The binder covers a broad, mixed surface on its target, a DUF1045 domain-containing protein from Hyphomicrobiales. Loops supply much of it, including a proline-rich stretch and a run of aromatic residues, with charged side chains scattered among them. All structures here are modelled, and every verdict on binding is a prediction from those models, with nothing measured.

Target sequence: MDCRYAIYFVPPPDSVLYRFGASVLGYDSHRGESLDFPDGVPAGWPEIVREPQVYGFHATLKAPFRLADGYRESDLLEAFAAGLPGQTAVQGGLLAIRPIGSFVAMTPTVPDTPVNALAATCVRAFDRFRAPLSDDERAKRLQAPLTPAQRAHLEQWGYPYVFDAFRFHMTLTGSVDADRHAEALAYLTGAFAQLPDAQTLCIDRISLLRQDGKGQRFSVLATTVLKA

Starting binder sequence: SLYKIMKRYFGKAGFQKLLKLFMGGKVPENDEEFQEFLKKIEEYMEEHEDNPDDPEGYIIEMAFQQFMEEMDDYYWDEEEFESSR

The binder's helix 4 runs across the target from Ile100 and Arg167 to Arg4. Helix 3 rests on the target's Pro145 loop, and helix 1 reaches target Ser102 and Phe103. Each mutant carries one or two swaps in the binder and is compared with the current lead, at first the starting design.

Suppose someone swaps in D73N. Would that be a predicted upgrade for binding? No, more of a wash. Binder Asp73, in helix 4, forms a salt bridge with target Arg4 and a hydrogen bond with Tyr55. Neutral asparagine instead lies against target Val54 and Tyr55, so the charge seems dispensable.

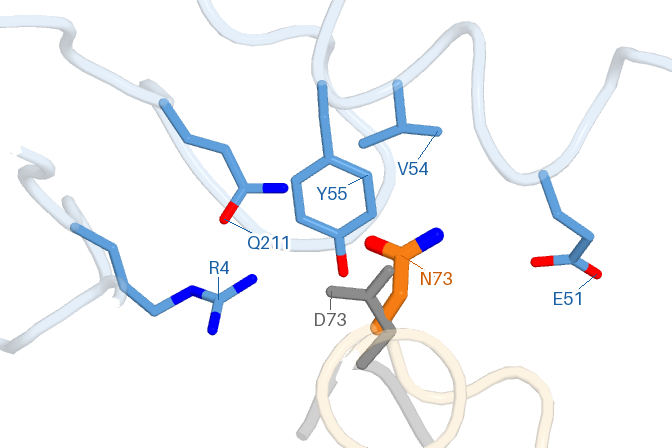
D73N, with the old side chain gray, the new one orange, and target residues including Arg4, Val54 and Tyr55 blue. Dashes in these pictures mark polar contacts in a single prediction; only those that persist from model to model count as bonds in the text.

True or false: M45S is predicted to favor binding? False; it is expected to weaken it. Binder Met45, in helix 3, rests against target Thr147. With small, polar serine, the model cannot place the binder reliably, so lost nonpolar bulk is only a plausible explanation.

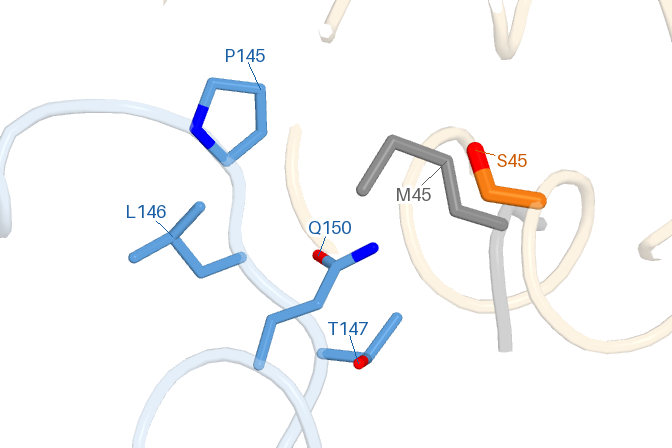
M45S beside target Pro145, Leu146, Thr147 and Gln150.

Is Q65R likely to hurt the interaction? No, predicted binding stays about the same. Binder Gln65, in helix 4, lies against target Tyr161 and His169. Arginine keeps both contacts and hydrogen-bonds to the backbone of target Ala165, but sits against positively charged Arg167. Gain and repulsion may cancel.

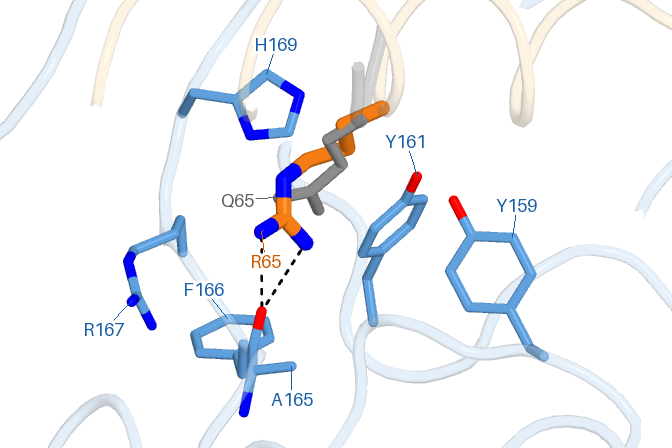
Q65R among target Tyr161, Ala165, Arg167 and His169.

Suppose M45N goes in. Would predicted binding improve? No, this is a downgrade. Asparagine replaces the methionine touching target Thr147 and, like serine, yields no trustworthy placement. Two short polar replacements now suggest that a long nonpolar side chain matters here, whether for the interface or the binder's own fold.

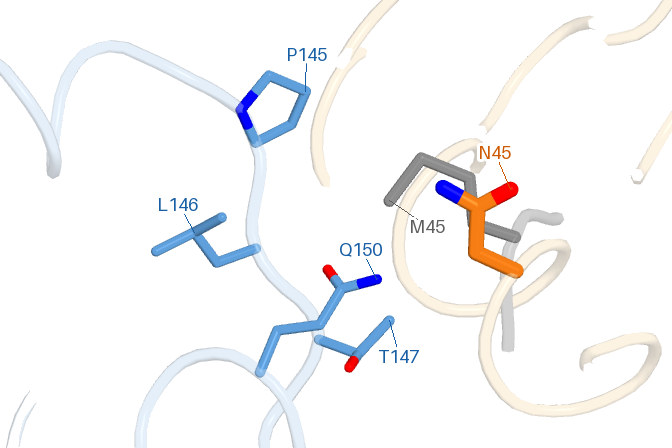
M45N near target Pro145, Leu146, Thr147 and Gln150.

True or false: L38F should favor binding? False; the prediction is essentially unchanged. Leucine and phenylalanine both lean on target Pro145 from helix 3, and a proline ring suits either nonpolar partner. New contacts elsewhere, including a hydrogen bond from binder Glu61 to target Gln150, bring no clear benefit.

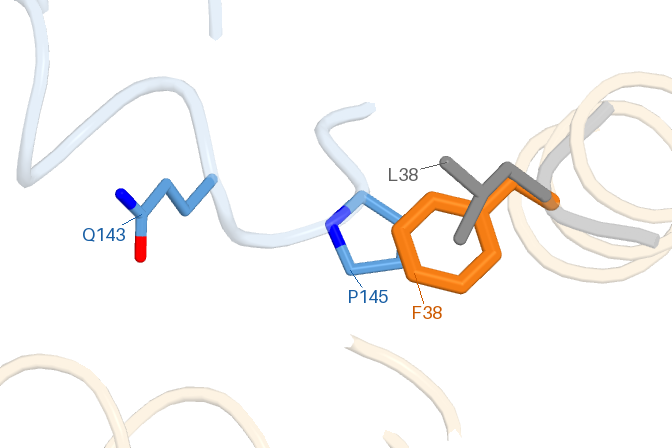
L38F beside target Gln143 and Pro145.

Are A63D and D77K together likely to hurt? Yes, predicted binding falls sharply. Binder Ala63 in helix 4 only grazes target Ile100, as Asp77 in the tail loop does target Lys214. Acid beside a greasy side chain, or lysine beside lysine, could be costly, but the mutant has no dependable modelled position and neither swap is tested alone.

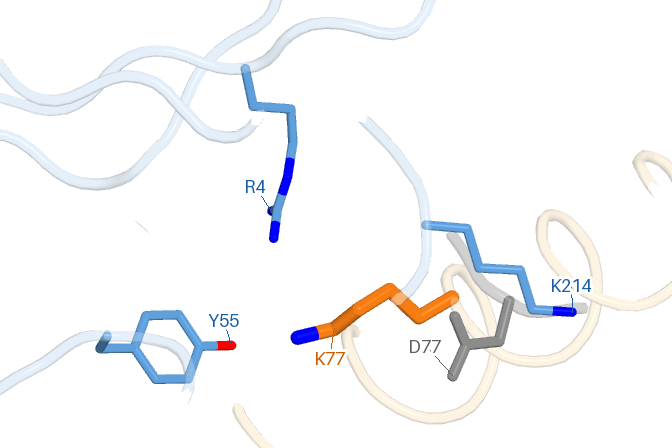
D77K, with the mutant laid onto the earlier design's pose, near target Arg4, Tyr55 and Lys214.

Suppose we make D50N. Is that an upgrade in the model? No, it comes out about even. Binder Asp50, in helix 3, pairs with target Arg167, whereas asparagine holds no lasting contact. That salt bridge apparently adds little, as is common for pairs exposed to water.

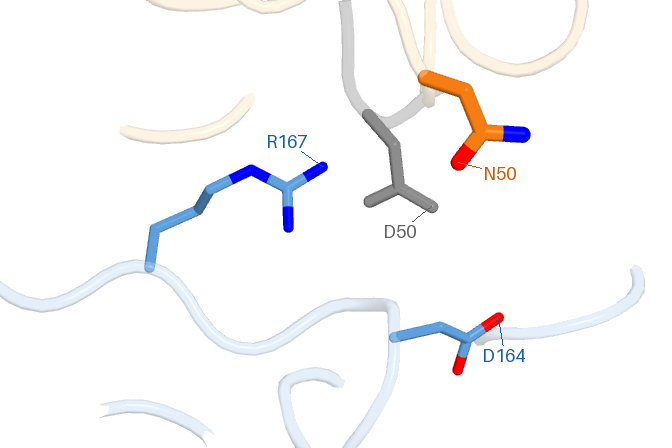
D50N near target Asp164 and Arg167.

True or false: F81T is expected to favor binding? False; modelled binding hardly moves. Neither side chain at this tail position stays in touch with the target. Elsewhere, binder Trp76 picks up target Lys140 and binder Asp50 loses its salt bridge, to no net effect.

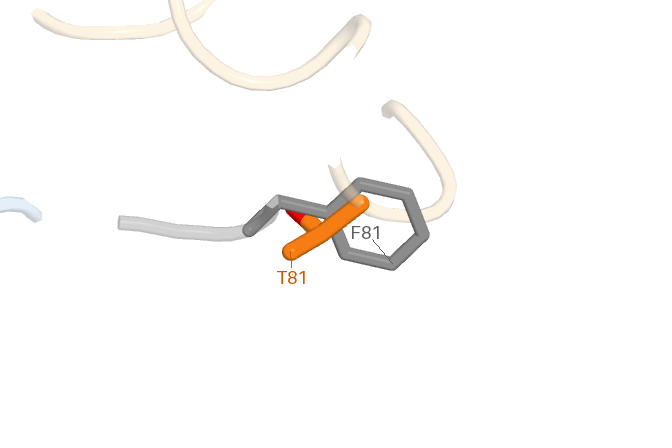
F81T, with the old binder laid onto the new pose and no target residue close enough to draw.

Would Y9H be likely to hurt the interaction? No, it is predicted to help greatly, and this mutant becomes the current lead. Histidine, like tyrosine, lies against target Phe103 from helix 1, but its surroundings rearrange. Backbone hydrogen bonds to target Ser102 and Ser175 now involve binder Phe10 instead of binder residues 8 and 9. Binder Ala13 reaches target Ala178, while binder Met45 leaves Thr147. The smaller ring may let this segment settle into a better fit.

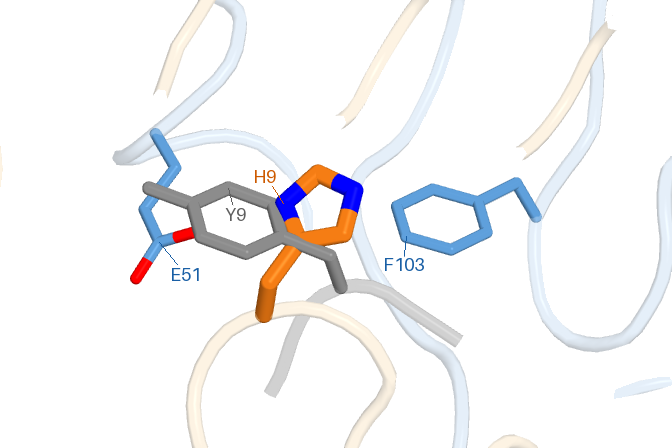
Y9H near target Glu51 and Phe103, with the old binder laid onto the new pose.

Suppose E69F and D72E are added in helix 4. Would that be a predicted upgrade? No, a large downgrade. Position 69 trades a hydrogen bond with target Thr60 for ring contacts with Tyr55 and Pro64. Binder Asp72 bridges target Arg4 and Arg141, but the longer glutamate keeps only Arg141. Binder Phe10 also loses both backbone bonds. Either swap could be responsible, though the pocket seems to prefer the original polar pairing.

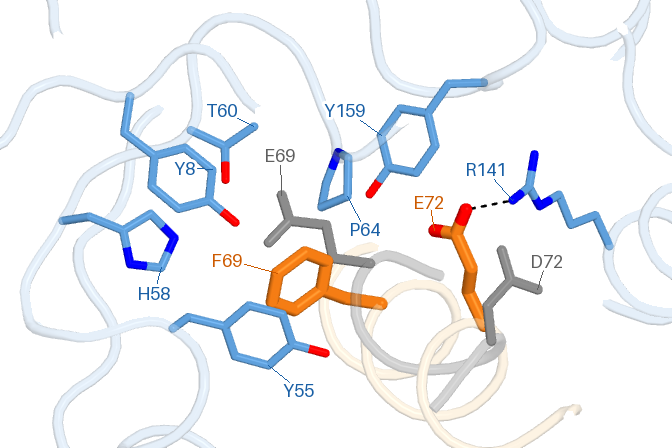
E69F and D72E among target Tyr55, Thr60, Pro64 and Arg141.

True or false: E61K with D72N should favor binding? False; predicted binding is much weaker. In helix 4, Glu61 hydrogen-bonds to target Gln150 and pairs with Arg167, where lysine brings like charges together. Binder Asn72 exchanges two salt bridges for a hydrogen bond and contact with target Arg141. Binder Phe10's bonds vanish again. Both swaps remove acid beside arginine, and their effects cannot be separated.

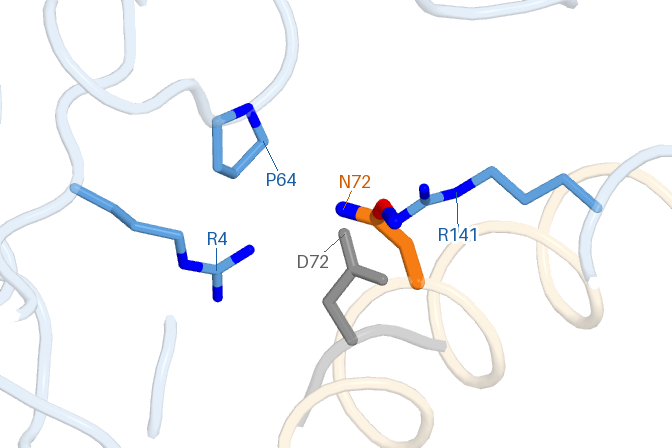
D72N near target Arg4, Pro64 and Arg141.

Is I41M with Y75E likely to hurt? Yes, considerably, in the model. Methionine in helix 3 keeps isoleucine's contact with target Pro145. In the tail, tyrosine lies against target Lys214, which glutamate scarcely reaches despite its opposite charge. Binder Gln65 also loses its backbone hydrogen bond with target Tyr159. Lost aromatic packing may contribute, but neither swap is isolated.

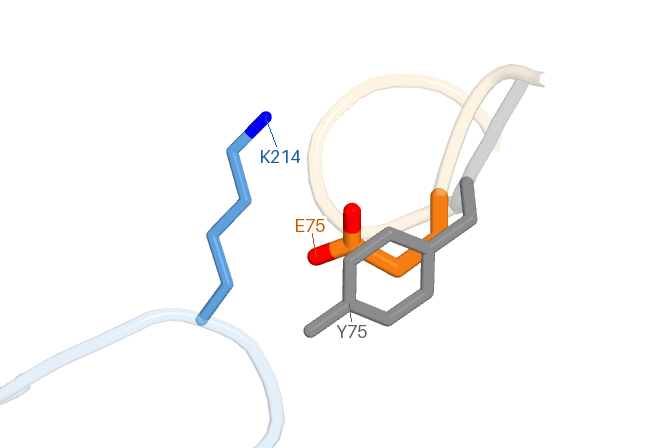
Y75E beside target Lys214.

Suppose someone tries G11L. Would predicted binding rise? No, it drops steeply. Binder Gly11, in the loop after helix 1, just brushes target Ser175, and leucine finds no stable partner. Binder His9 loses target Phe103 and binder Phe10 loses both backbone bonds, though binder Ala13 gains one with target Val176. Glycine probably permits a turn that leucine cannot adopt.

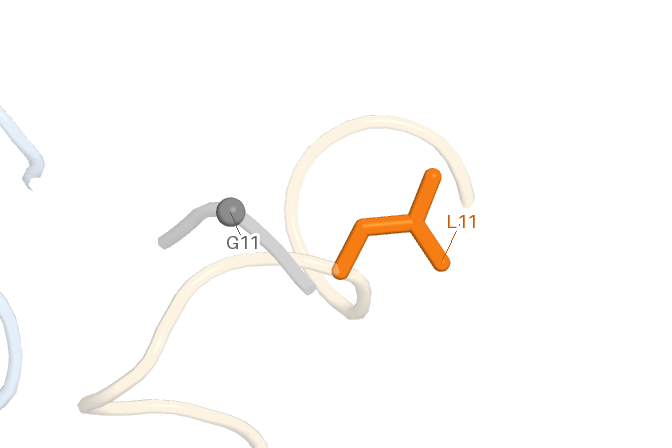
G11L, with the old binder laid onto the new pose and no target residue within drawing range.

True or false: E49M with E61M is predicted to favor binding? True, and this mutant becomes the current lead. Glu49 in helix 3 hardly meets the target, while methionine there contacts target Thr147, Asp164 and Ala165. Binder Met61 gives up glutamate's hydrogen bond and salt bridge to lie against target Tyr161, Ala165 and Arg167. Binder His48 also gains a hydrogen bond to that arginine. Flexible nonpolar chains seem to cover this patch better than acids, though the credit belongs to the pair.

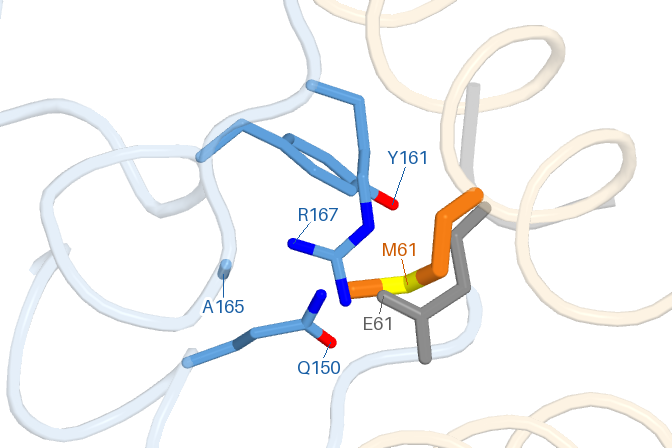
E61M among target Gln150, Tyr161, Ala165 and Arg167.

Could E80D with S83L be expected to hurt? No, the predicted interaction stays much the same. Both tail positions lack persistent target contacts before and after, which probably explains the tolerance. Binder Tyr58 slips off target Pro111 without evident cost.

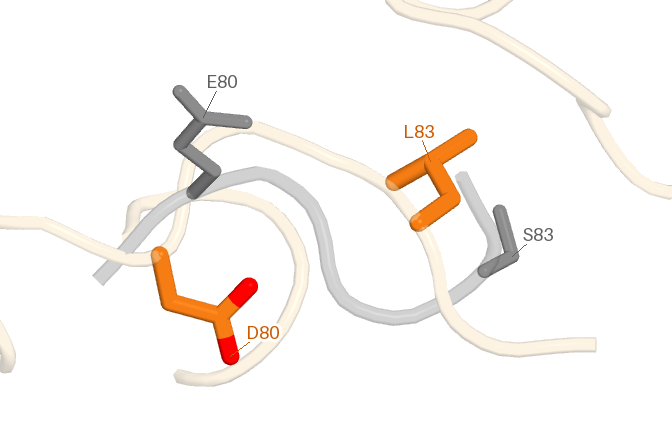
E80D and S83L, with no target residue near enough to show.

Suppose Q65M and Q66R go into helix 4. Is that a modelled upgrade? No, a major downgrade. In the current lead, Gln65 makes backbone-mediated hydrogen bonds with target Tyr159 and Arg167, and Gln66 bonds to target His169 and Thr171. All these bonds disappear. Methionine merely rests on target Tyr161 and Arg167, and arginine on Phe103 and Thr171. Packing seems a poor substitute for this polar network, although neither swap is tested separately.

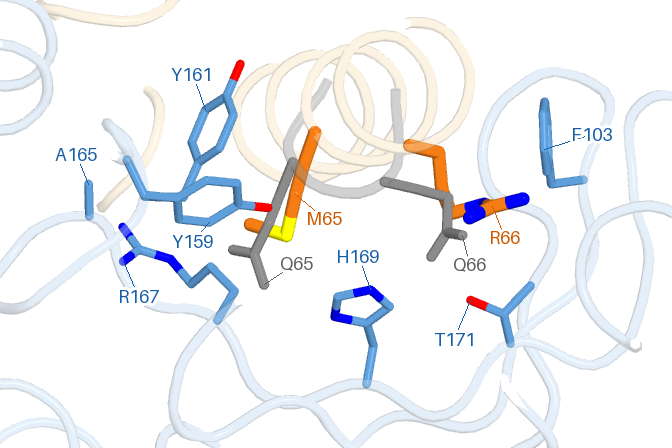
Q65M and Q66R among target Phe103, Tyr161, Arg167, His169 and Thr171.

True or false: M62I should favor binding? False; the prediction is about level. Binder Met62, in helix 4, touches target Ile100, Thr107, Arg167 and His169. Shorter, branched isoleucine keeps all but Thr107, apparently enough nonpolar cover, and the current lead stays.

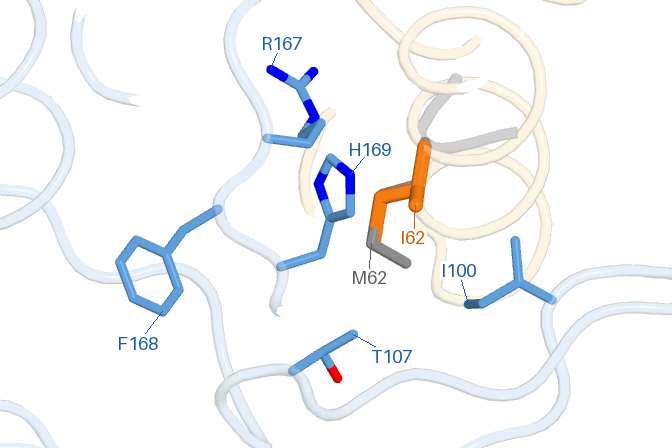
M62I among target Ile100, Thr107, Arg167 and His169.

The best design overall carries Y9H, E49M and E61M, and its predicted binding is far better than that of the start.

Final binder sequence: SLYKIMKRHFGKAGFQKLLKLFMGGKVPENDEEFQEFLKKIEEYMEEHMDNPDDPEGYIIMMAFQQFMEEMDDYYWDEEEFESSR

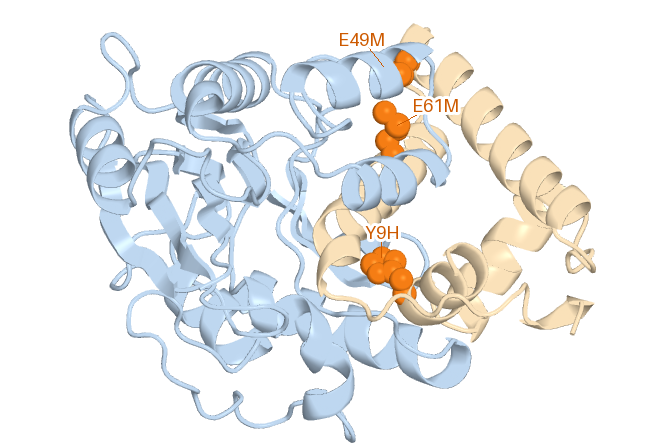
The whole final complex, with the target pale blue, the binder pale orange, and side chains that differ from the start as orange spheres.

Against this target, the predictions favor histidine over tyrosine at binder position 9 and glycine at 11, with the backbone of Phe10 between them bonded to target Ser102 and Ser175. They favor nonpolar side chains at binder positions 38, 41 and 45 along target Pro145, the methionine pair at 49 and 61 around target Ala165, and methionine or isoleucine at 62 against target Ile100.

The models also favor keeping helix 4's polar contacts: Gln65 and Gln66 near target His169 and Thr171, Glu69 at target Thr60, and Asp72 between target Arg4 and Arg141. That evidence comes from paired swaps, and arginine alone is tolerated at 65. The binder's charges at 50 and 73 and its tail positions 80, 81 and 83 appear negotiable.

The predictions argue against short polar residues at binder position 45 and leucine at 11. Less certainly, they disfavor lysine facing target Arg167 or Lys214, acid beside target Ile100, and giving up binder Tyr75.